# Side-chain swaps in a nanobody against a Rop-like protein

A glutamate on a helix of the target, a Rop-like protein from Pseudomonadota, is the most distinctive residue of this site: three residues of the starting nanobody's CDR2 loop hydrogen-bond to it. Each effect on binding described here comes from a computed assessment of a modelled structure, and neither structures nor outcomes are measured.

Target sequence: MIPDYHSDDFATARLEDTVSLRSAAREARATLYAVLNRLELNDLDGEEQPYIDDCLGALAILEEALR

Starting nanobody: QVQLQESGGGLVQPGGSLRLSCAASGFTVSKAWMSWVRQAPGEGREWVSVITGSRGSTYYVDSVKGRFTIARDNVKNTLYLLMDSLKSDDTAVYYCAKTELDESGDVVDYWGQGTQVTVSS

Here is the predicted structure of the unmutated complex.
């Protein structure tokens, strides 16, 4: 028993999930930016460069998704 | 006031080279998180390259690796994108961007007006 509102509610729920995911992506971007800045300041030997590179790649994916 | 002004775009044949410039004012480029972002007609924006504000770690999207180089000139306070081996797929408006965190920890982006790069035979 699913009325016509279920179809509209399902579409509305998918729209709300999309907005929520974009908001979560923005927060992840801010966090990655902050973490990357701290990693670079504290990585005196360059030993964390592979992690910095991976985080930069992840950040690029977030930037693409948020466009 | 942060201001970014791109230049150096133009029409070039496949295999050609261009150097894009982004003249900056209101901050020091060598200490800033700077990006090049491009937008092809009818497409969304693509984050092409980054240079970080601390040690200057660099990122390139896979499609430009080995062909493009991001660089900055502290004397001229200018960001560059050196583009070699250009392909038709590189045709886009290229934007210079500066990214920072505000006092609340939120990300703030500043954009230039863009410069057109057209690669066609």
């Amino acid at each position: 028993m699913i009325p016509d509102y279920h179809s509209d509610d399902f579409a509305t729920a998918r729209l709300e999930d999309t907005v929520s995911l974009r908001s979560a992506a923005r927060e992840a971007r801010a966090t990655l930016y902050a973490v990357l800045n701290r990693l670079e300041l504290n990585d005196l030997d360059g030993e964390e460069q592979p992690y910095i590179d991976d985080c930069l790649g992840a950040l690029a994916i977030l930037e693409e998704a948020l466009r | 006031q942060v201001q970014l002004q791109e230049s150096g775009g133009g029409l070039v044949q496949p295999g050609g080279s261009l150097r894009l410039s982004c003249a900056a004012s209101g901050f020091t480029v060598s200490k800033a998180w700077m990006s090049w972002v491009r937008q092809a007609p009818g497409e969304g924006r693509e984050w092409v390259s980054v240079i970080t504000g601390s040690r200057g770690s660099t990122y390139y999207v896979d499609s430009v690796k080995g062909r493009f180089t991001i660089a900055r000139d502290n004397v001229k306070n200018t960001l560059y994108l050196l583009m070699d081996s250009l392909k038709s797929d590189d045709t886009a408006v290229y934007y210079c961007a500066k990214t920072e965190l505000d006092e609340s920890g939120d990300v703030v982006d500043y954009w230039g007006q863009g410069t057109q790069v057209t690669v066609s035979s």

Numbering is sequential along each chain and follows no antibody scheme. The glutamate is target Glu40. Elsewhere, the binder's CDR1 and CDR3 meet target Tyr33, and its framework Trp47 lies against target Leu59, Ala60 and Glu63. Each variant is compared with its parent, the best design so far.

## Gly56→His

Binder Gly56, in CDR2, only grazes target Glu40. The predicted affinity of the Gly56→His variant seems about the same as the parent's, so the parent stays. The variant cannot be placed reliably, and no contacts are available to explain the result.

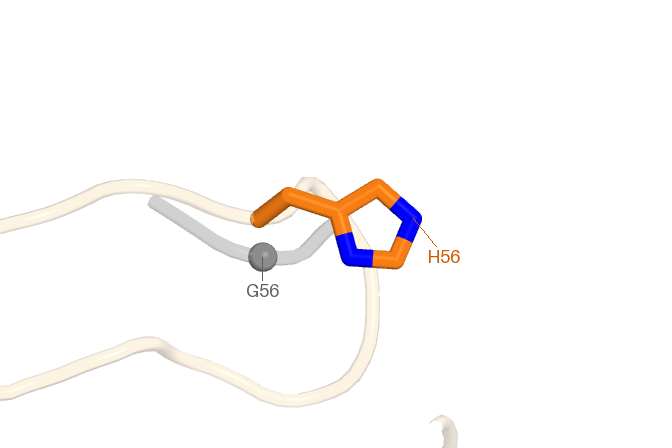
Gly56→His, with the old residue gray and the new one orange; target residues, otherwise blue, are too distant to be drawn. These views use one predicted model apiece and draw its polar contacts as dashes; only those that persist from model to model count as bonds in the text.

## Ser57→Phe and Tyr59→Leu

In CDR2, Ser57 hydrogen-bonds to target Glu40 and Gln49, while Tyr59 rests on target Leu56, Gly57 and Ala60. For the variant with Ser57→Phe and Tyr59→Leu, the modelled interface binds worse, and the pair is dropped. Its geometry is uncertain. Loss of the serine hydroxyl may contribute, but the two effects cannot be separated.

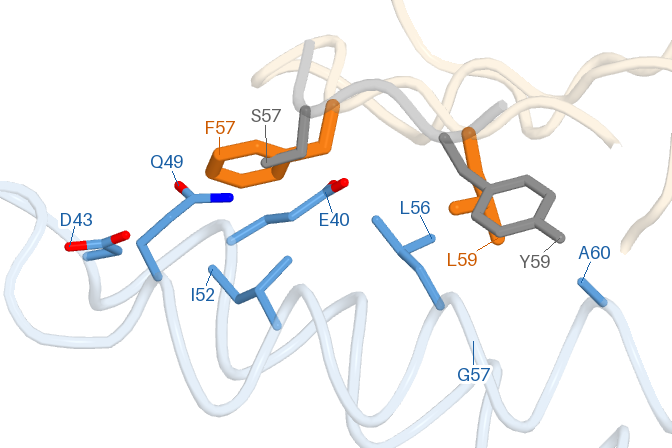
Ser57→Phe and Tyr59→Leu, with target Glu40, Gln49, Leu56 and Ala60.

## Gly53→Pro and Asp109→Glu

Gly53 in CDR2 has no stable target contact, and Asp109 in CDR3 forms a salt bridge with target Arg29. With Gly53→Pro and Asp109→Glu, the predicted grip on the target tightens greatly, and this variant becomes the parent.

Binder Pro53 brushes target Asn37 and Glu40. Binder Glu109 keeps the salt bridge, although it lies near the like charge of target Glu63. Proline may stiffen the loop, and the longer acid may reach its partner more easily, but neither swap can be credited alone.

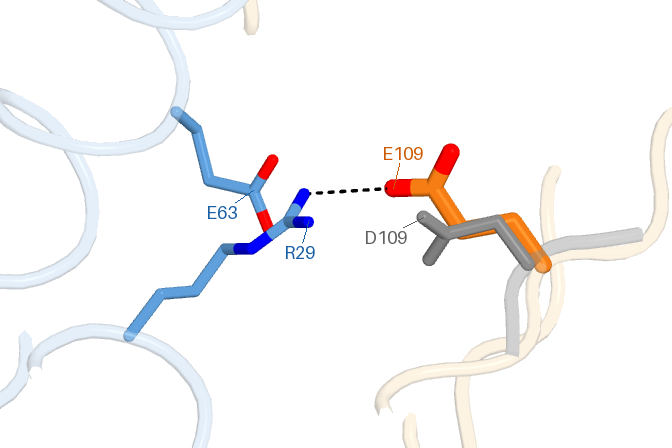
Asp109→Glu, with target Arg29 and Glu63.

## Arg55→Phe and Gly56→Asp

Arg55 in CDR2 forms a salt bridge with target Asp43 and hydrogen-bonds to target Glu40, Gln49 and the Asp43 backbone. Binder Gly56 only skims target Glu40. The net prediction for Arg55→Phe with Gly56→Asp is much poorer binding, so the parent stands. No dependable structure emerges, but removing a positive charge and adding a negative one plausibly suits this acidic patch badly.

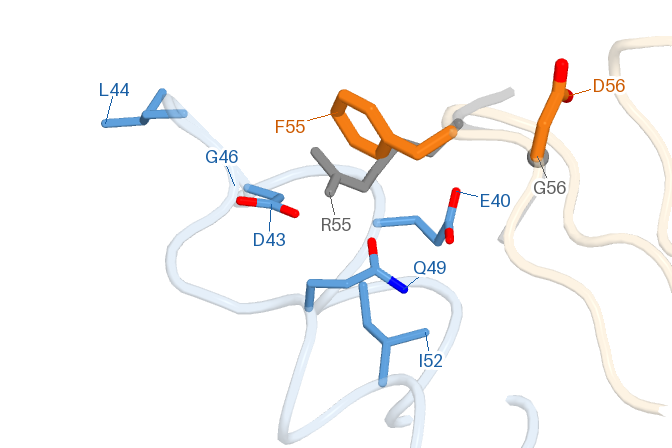
Arg55→Phe and Gly56→Asp, with target Glu40, Asp43 and Gln49.

## Ser54→Tyr

Ser54 in CDR2 makes marginal contact with target Glu40. Following Ser54→Tyr, the binder is expected to bind about as tightly as the parent, and the swap is not kept. The ring reaches target Leu41, but this added nonpolar contact brings no evident gain.

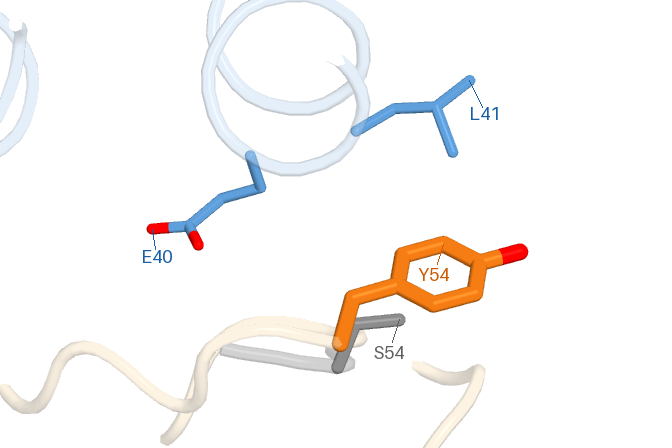
Ser54→Tyr, with target Glu40 and Leu41.

## Pro53→Leu and Arg55→Phe

Binder Pro53 lightly touches target Asn37 and Glu40, while binder Arg55 bonds to target Glu40, Asp43 and Gln49. Pro53→Leu with Arg55→Phe is predicted to impair binding severely and is discarded.

The leucine lies against target Glu40 and makes a backbone hydrogen bond to it. The phenylalanine settles along target Asp43 to Gly46. This packing probably cannot replace the arginine's charge and hydrogen bonds, though losing the proline may also matter.

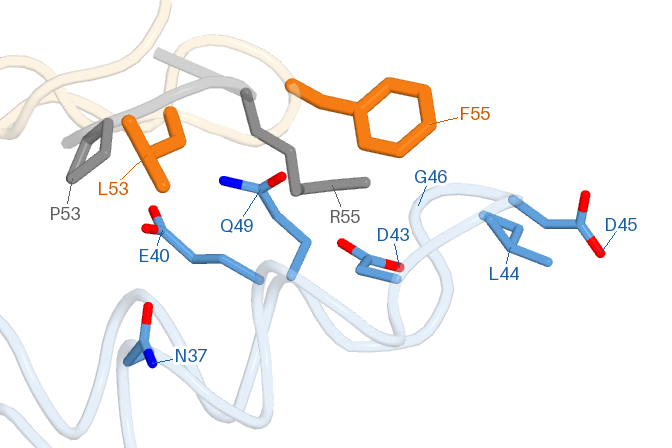
Pro53→Leu and Arg55→Phe, with target Asn37, Glu40, Asp43 to Gly46, and Gln49.

## Pro53→Tyr and Ser57→Arg

Binder Pro53 sits at the fringe of target Asn37 and Glu40, and binder Ser57 hydrogen-bonds to target Glu40 and Gln49. With Pro53→Tyr and Ser57→Arg, computed affinity appears far lower than that of the parent, which is retained. The new side chains have no reliable placement, but two large residues may overcrowd the loop.

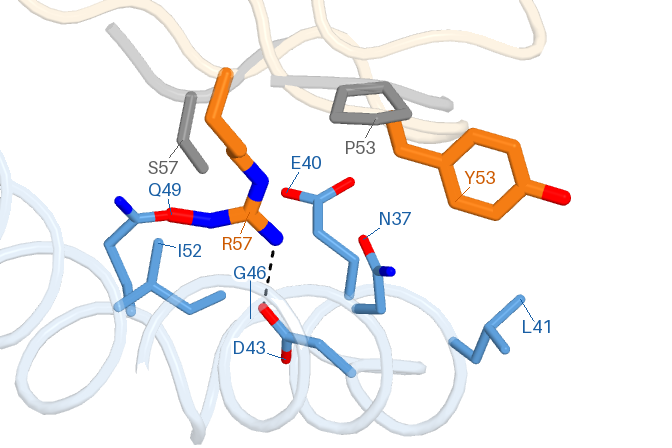
Pro53→Tyr and Ser57→Arg, with target Asn37, Glu40, Asp43 and Gln49.

## Thr58→Val

Thr58 in CDR2 scarcely reaches target Leu56. For the Thr58→Val variant, the modelled interface binds essentially no differently, and threonine stays. Valine has a similar shape and the same faint contact, suggesting that the hydroxyl contributes little.

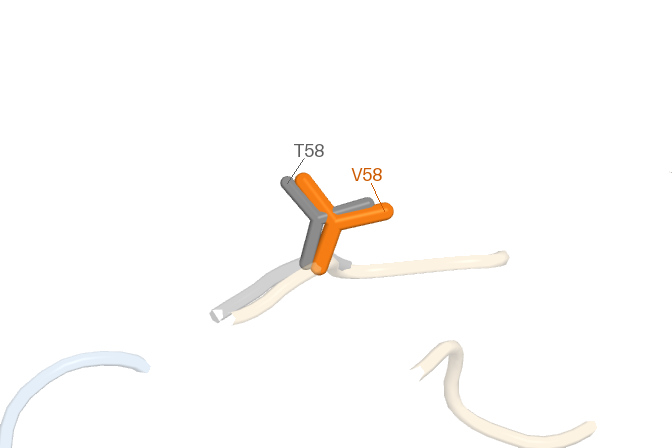
Thr58→Val, with no target residue near enough to be drawn.

## Ser54→Ile

Ser54→Ile puts a branched, nonpolar side chain where the binder's serine grazes target Glu40. The predicted grip neither tightens nor loosens appreciably, leaving the parent in place. Isoleucine finds no lasting target contact. Together with the tyrosine result, this suggests a tolerant position at the rim.

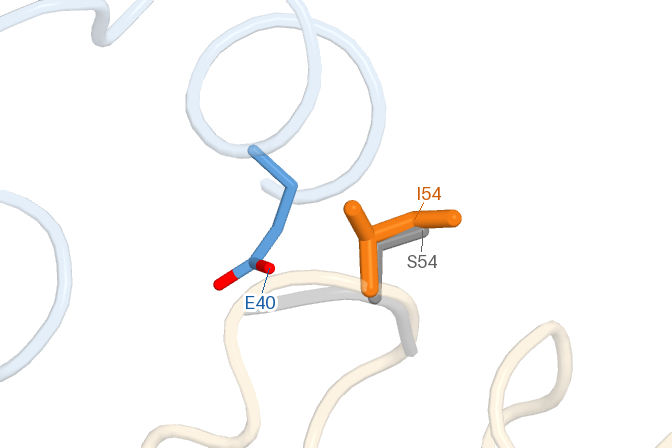
Ser54→Ile, with target Glu40.

## Trp33→Arg

Trp33 in CDR1 nestles against target Tyr33, Leu36 and Leu56 and hydrogen-bonds to target Asn37. The computed result of Trp33→Arg is much poorer binding, and the swap is rejected.

Arginine keeps all these partners except Leu56 and adds a salt bridge to target Glu40. However, binder Thr52 and Arg55 lose their hydrogen bonds to that glutamate. The new charge seems to disrupt existing bonds while replacing an aromatic face suited to a largely nonpolar patch.

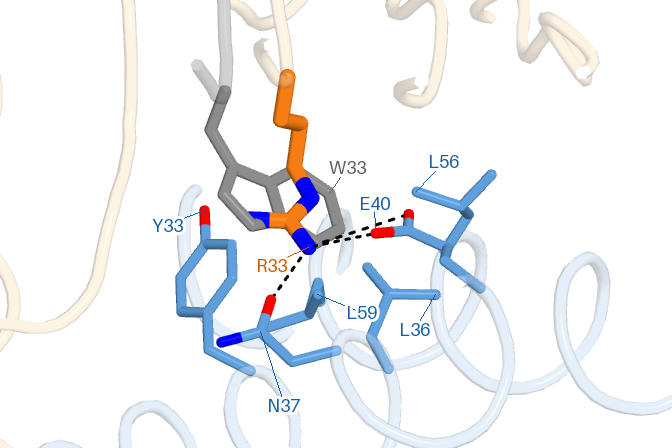
Trp33→Arg, with target Tyr33, Leu36, Asn37, Glu40 and Leu56.

## Arg55→Gln and Tyr59→Asp

Binder Arg55 engages target Glu40, Asp43 and Gln49, and binder Tyr59 covers target Leu56, Gly57 and Ala60. Following Arg55→Gln and Tyr59→Asp, the binder is expected to bind far less tightly, so neither is kept. The bound arrangement is unresolved. Glutamine cannot form a salt bridge, and aspartate would bring charge to a nonpolar surface, so either could be responsible.

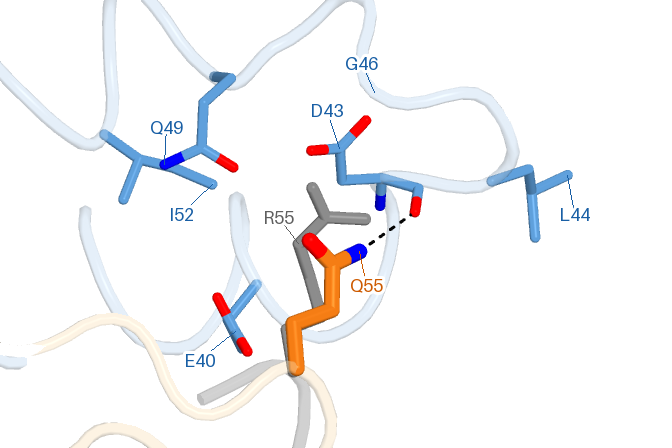
Arg55→Gln, with target Glu40, Asp43 and Gln49.

## Thr99→Phe

Thr99 in CDR3 leans on target Tyr33. Thr99→Phe is predicted to impair binding, and the parent is unchanged. The ring keeps that contact and reaches target Glu63, but binder Trp47 loses its packing against target Leu59 and Ala60. The extra bulk probably gains one contact at a neighbour's expense.

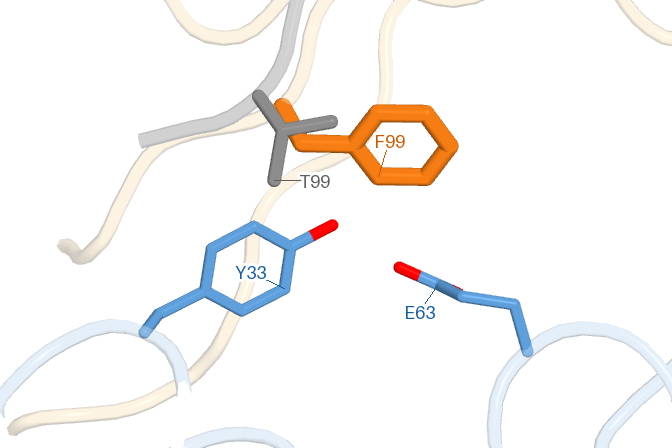
Thr99→Phe, with target Tyr33 and Glu63.

## Trp33→Leu

Trp33→Leu removes the binder's ring system that spans target Tyr33, Leu36, Asn37 and Leu56. The variant's modelled affinity appears much lower than the parent's, so it is set aside. Leucine touches only target Tyr33, and binder Arg55 and Ser57 both lose hydrogen bonds. Hydrophobicity alone seems insufficient: leucine may fill too little of the patch to keep CDR2 seated.

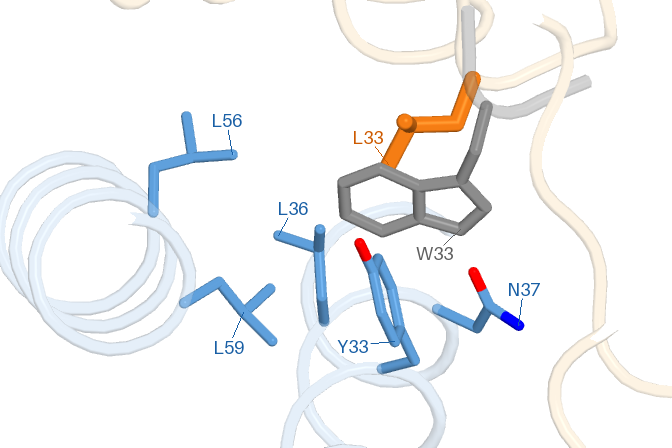
Trp33→Leu, with target Tyr33, Leu36, Asn37 and Leu56.

## Tyr59→His

Binder Tyr59 lies across target Leu56, Gly57 and Ala60. For the Tyr59→His variant, the interface is predicted to bind better, making it the new parent.

Histidine keeps the first two contacts and gives up the third. Elsewhere, binder Glu43 gains a salt bridge with target Arg67, and binder Arg55 packs against target Asp43. The smaller ring may let the nanobody settle differently, since its own contacts do not explain the gain.

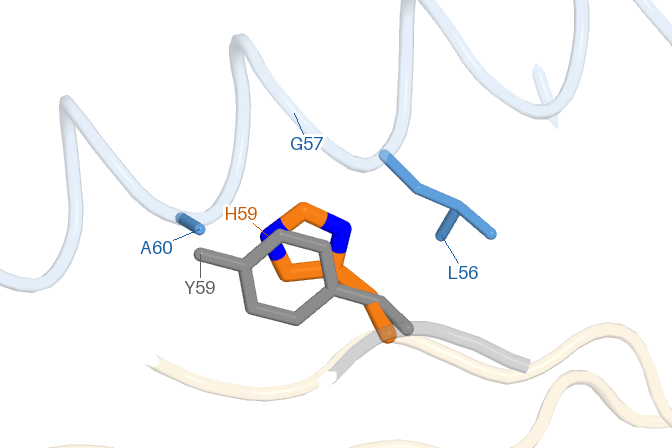
Tyr59→His, with target Leu56, Gly57 and Ala60.

## Ser54→Thr and Val107→Tyr

Binder Ser54 now skims target Glu40 and Leu41, while Val107 in CDR3 fits against target Arg29, Ala30 and Tyr33. With Ser54→Thr and Val107→Tyr, the computed grip loosens, and the pair is dropped.

The threonine remains peripheral. The tyrosine hydrogen-bonds to target Glu63 but leaves target Ala30, and binder Glu109 loses its salt bridge to target Arg29. Given the earlier tolerance at binder position 54, the bulky tyrosine is the likelier cause, although it is not tested alone.

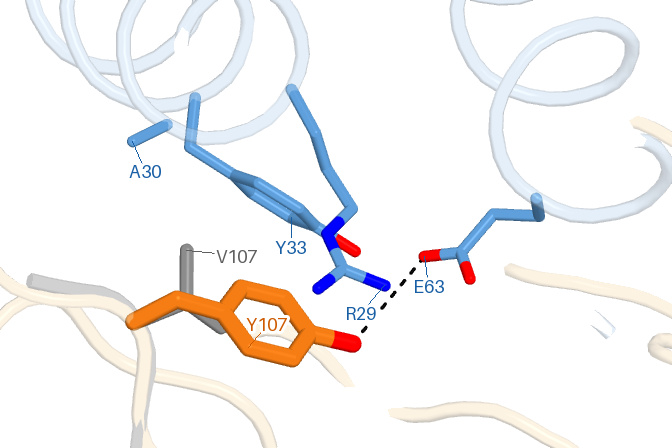
Val107→Tyr, with target Arg29, Ala30, Tyr33 and Glu63.

## Trp33→Phe and Ser54→Tyr

Binder Trp33 contacts target Tyr33, Leu36 and Leu56 and hydrogen-bonds to target Asn37, while binder Ser54 brushes target Glu40 and Leu41. The overall prediction for Trp33→Phe with Ser54→Tyr is improved binding, and both swaps are carried forward.

The phenylalanine packs against target Tyr33, Leu36 and Asn37, and the tyrosine against target Glu40 and Leu41. Binder Arg55 trades its backbone hydrogen bond to target Glu40 for a salt bridge, while the bridge from binder Glu43 to target Arg67 disappears. Unlike arginine or leucine, phenylalanine preserves an aromatic face, which may be what this patch needs. Ser54→Tyr alone is neutral in an earlier parent, but the gain here could depend on both swaps.

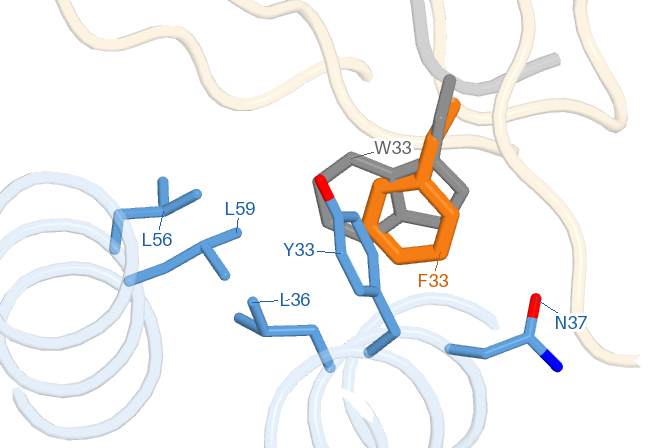
Trp33→Phe, with target Tyr33, Leu36, Asn37 and Leu56.

## Thr52→Tyr and Tyr54→Lys

Thr52 in CDR2 hydrogen-bonds to target Glu40 and touches target Leu56, while binder Tyr54 covers target Glu40 and Leu41. Following Thr52→Tyr and Tyr54→Lys, the binder is expected to bind much less tightly, so the parent stays. No trustworthy geometry is obtained. Tyrosine may be too large for the threonine's niche, though the lysine could share responsibility.

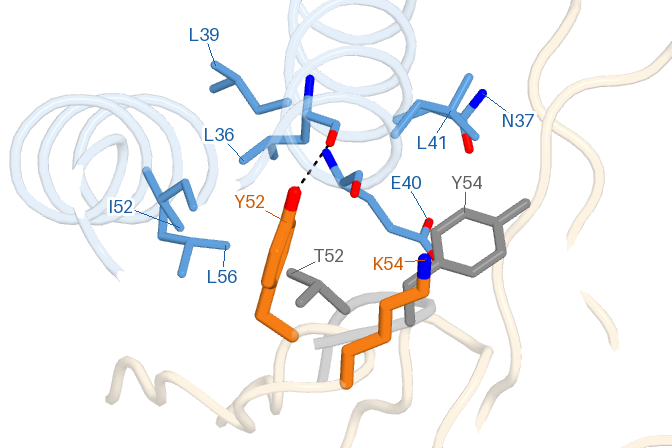
Thr52→Tyr and Tyr54→Lys, with target Leu36, Glu40, Leu41 and Leu56.

## Ser57→Asn

Binder Ser57 hydrogen-bonds to target Glu40 and Gln49. Ser57→Asn is predicted to impair binding and is not adopted. Asparagine keeps both partners and adds target Ile52, yet binder Val107 loses contact with target Arg29 and Tyr33. The longer side chain may shift the nanobody enough to loosen CDR3, which would also fit the losses in variants carrying phenylalanine or arginine here.

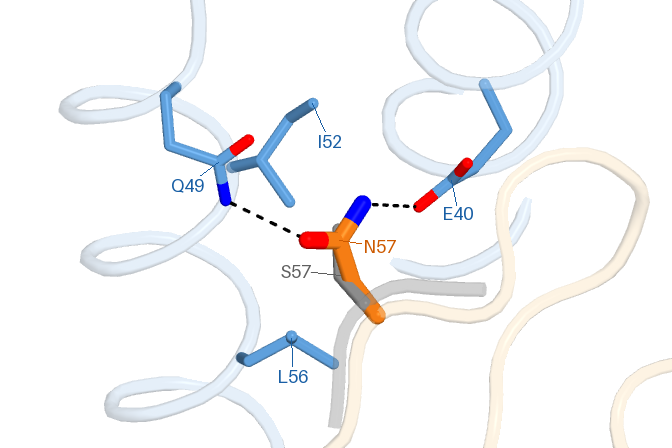
Ser57→Asn, with target Glu40, Gln49, Ile52 and Leu56.

## The resulting design and what the target favors

The best design is the Trp33→Phe and Ser54→Tyr variant, which also inherits Gly53→Pro, Tyr59→His and Asp109→Glu. It is predicted to bind far better than the start, and its interface is modelled with confidence.

Final sequence: QVQLQESGGGLVQPGGSLRLSCAASGFTVSKAFMSWVRQAPGEGREWVSVITPYRGSTHYVDSVKGRFTIARDNVKNTLYLLMDSLKSDDTAVYYCAKTELDESGDVVEYWGQGTQVTVSS

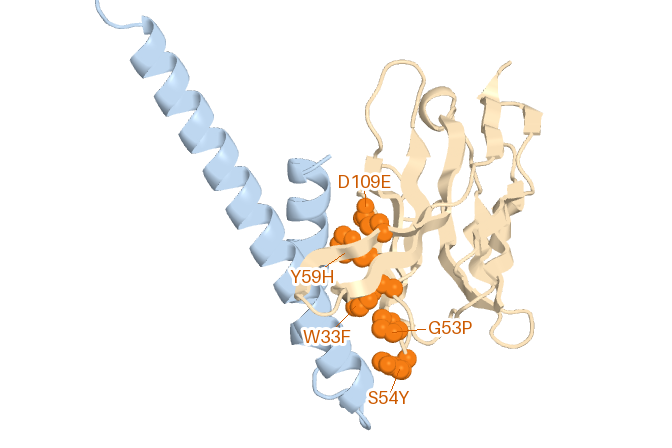
The whole final complex, with the target pale blue, the binder pale orange and the side chains that differ from the start as orange spheres.

The predictions favor an aromatic residue at binder position 33, facing target Tyr33 and Leu36. Around target Glu40, Asp43 and Gln49, they favor small hydroxyl side chains at binder positions 52 and 57 and arginine at 55, although 52 and 55 are changed only in pairs. Histidine outperforms tyrosine at binder position 59, and binder Pro53 and Glu109 are favored together. Binder positions 54 and 58 tolerate the single swaps tried.

In CDR3, the predictions favor compact residues at 99 and 107, which appear to preserve the packing of binder Trp47 and the salt bridge to target Arg29. They disfavor losing the ring at binder position 33, removing the positive charge at 55, and adding bulk where a small residue already fits, even when the larger side chain gains a contact of its own.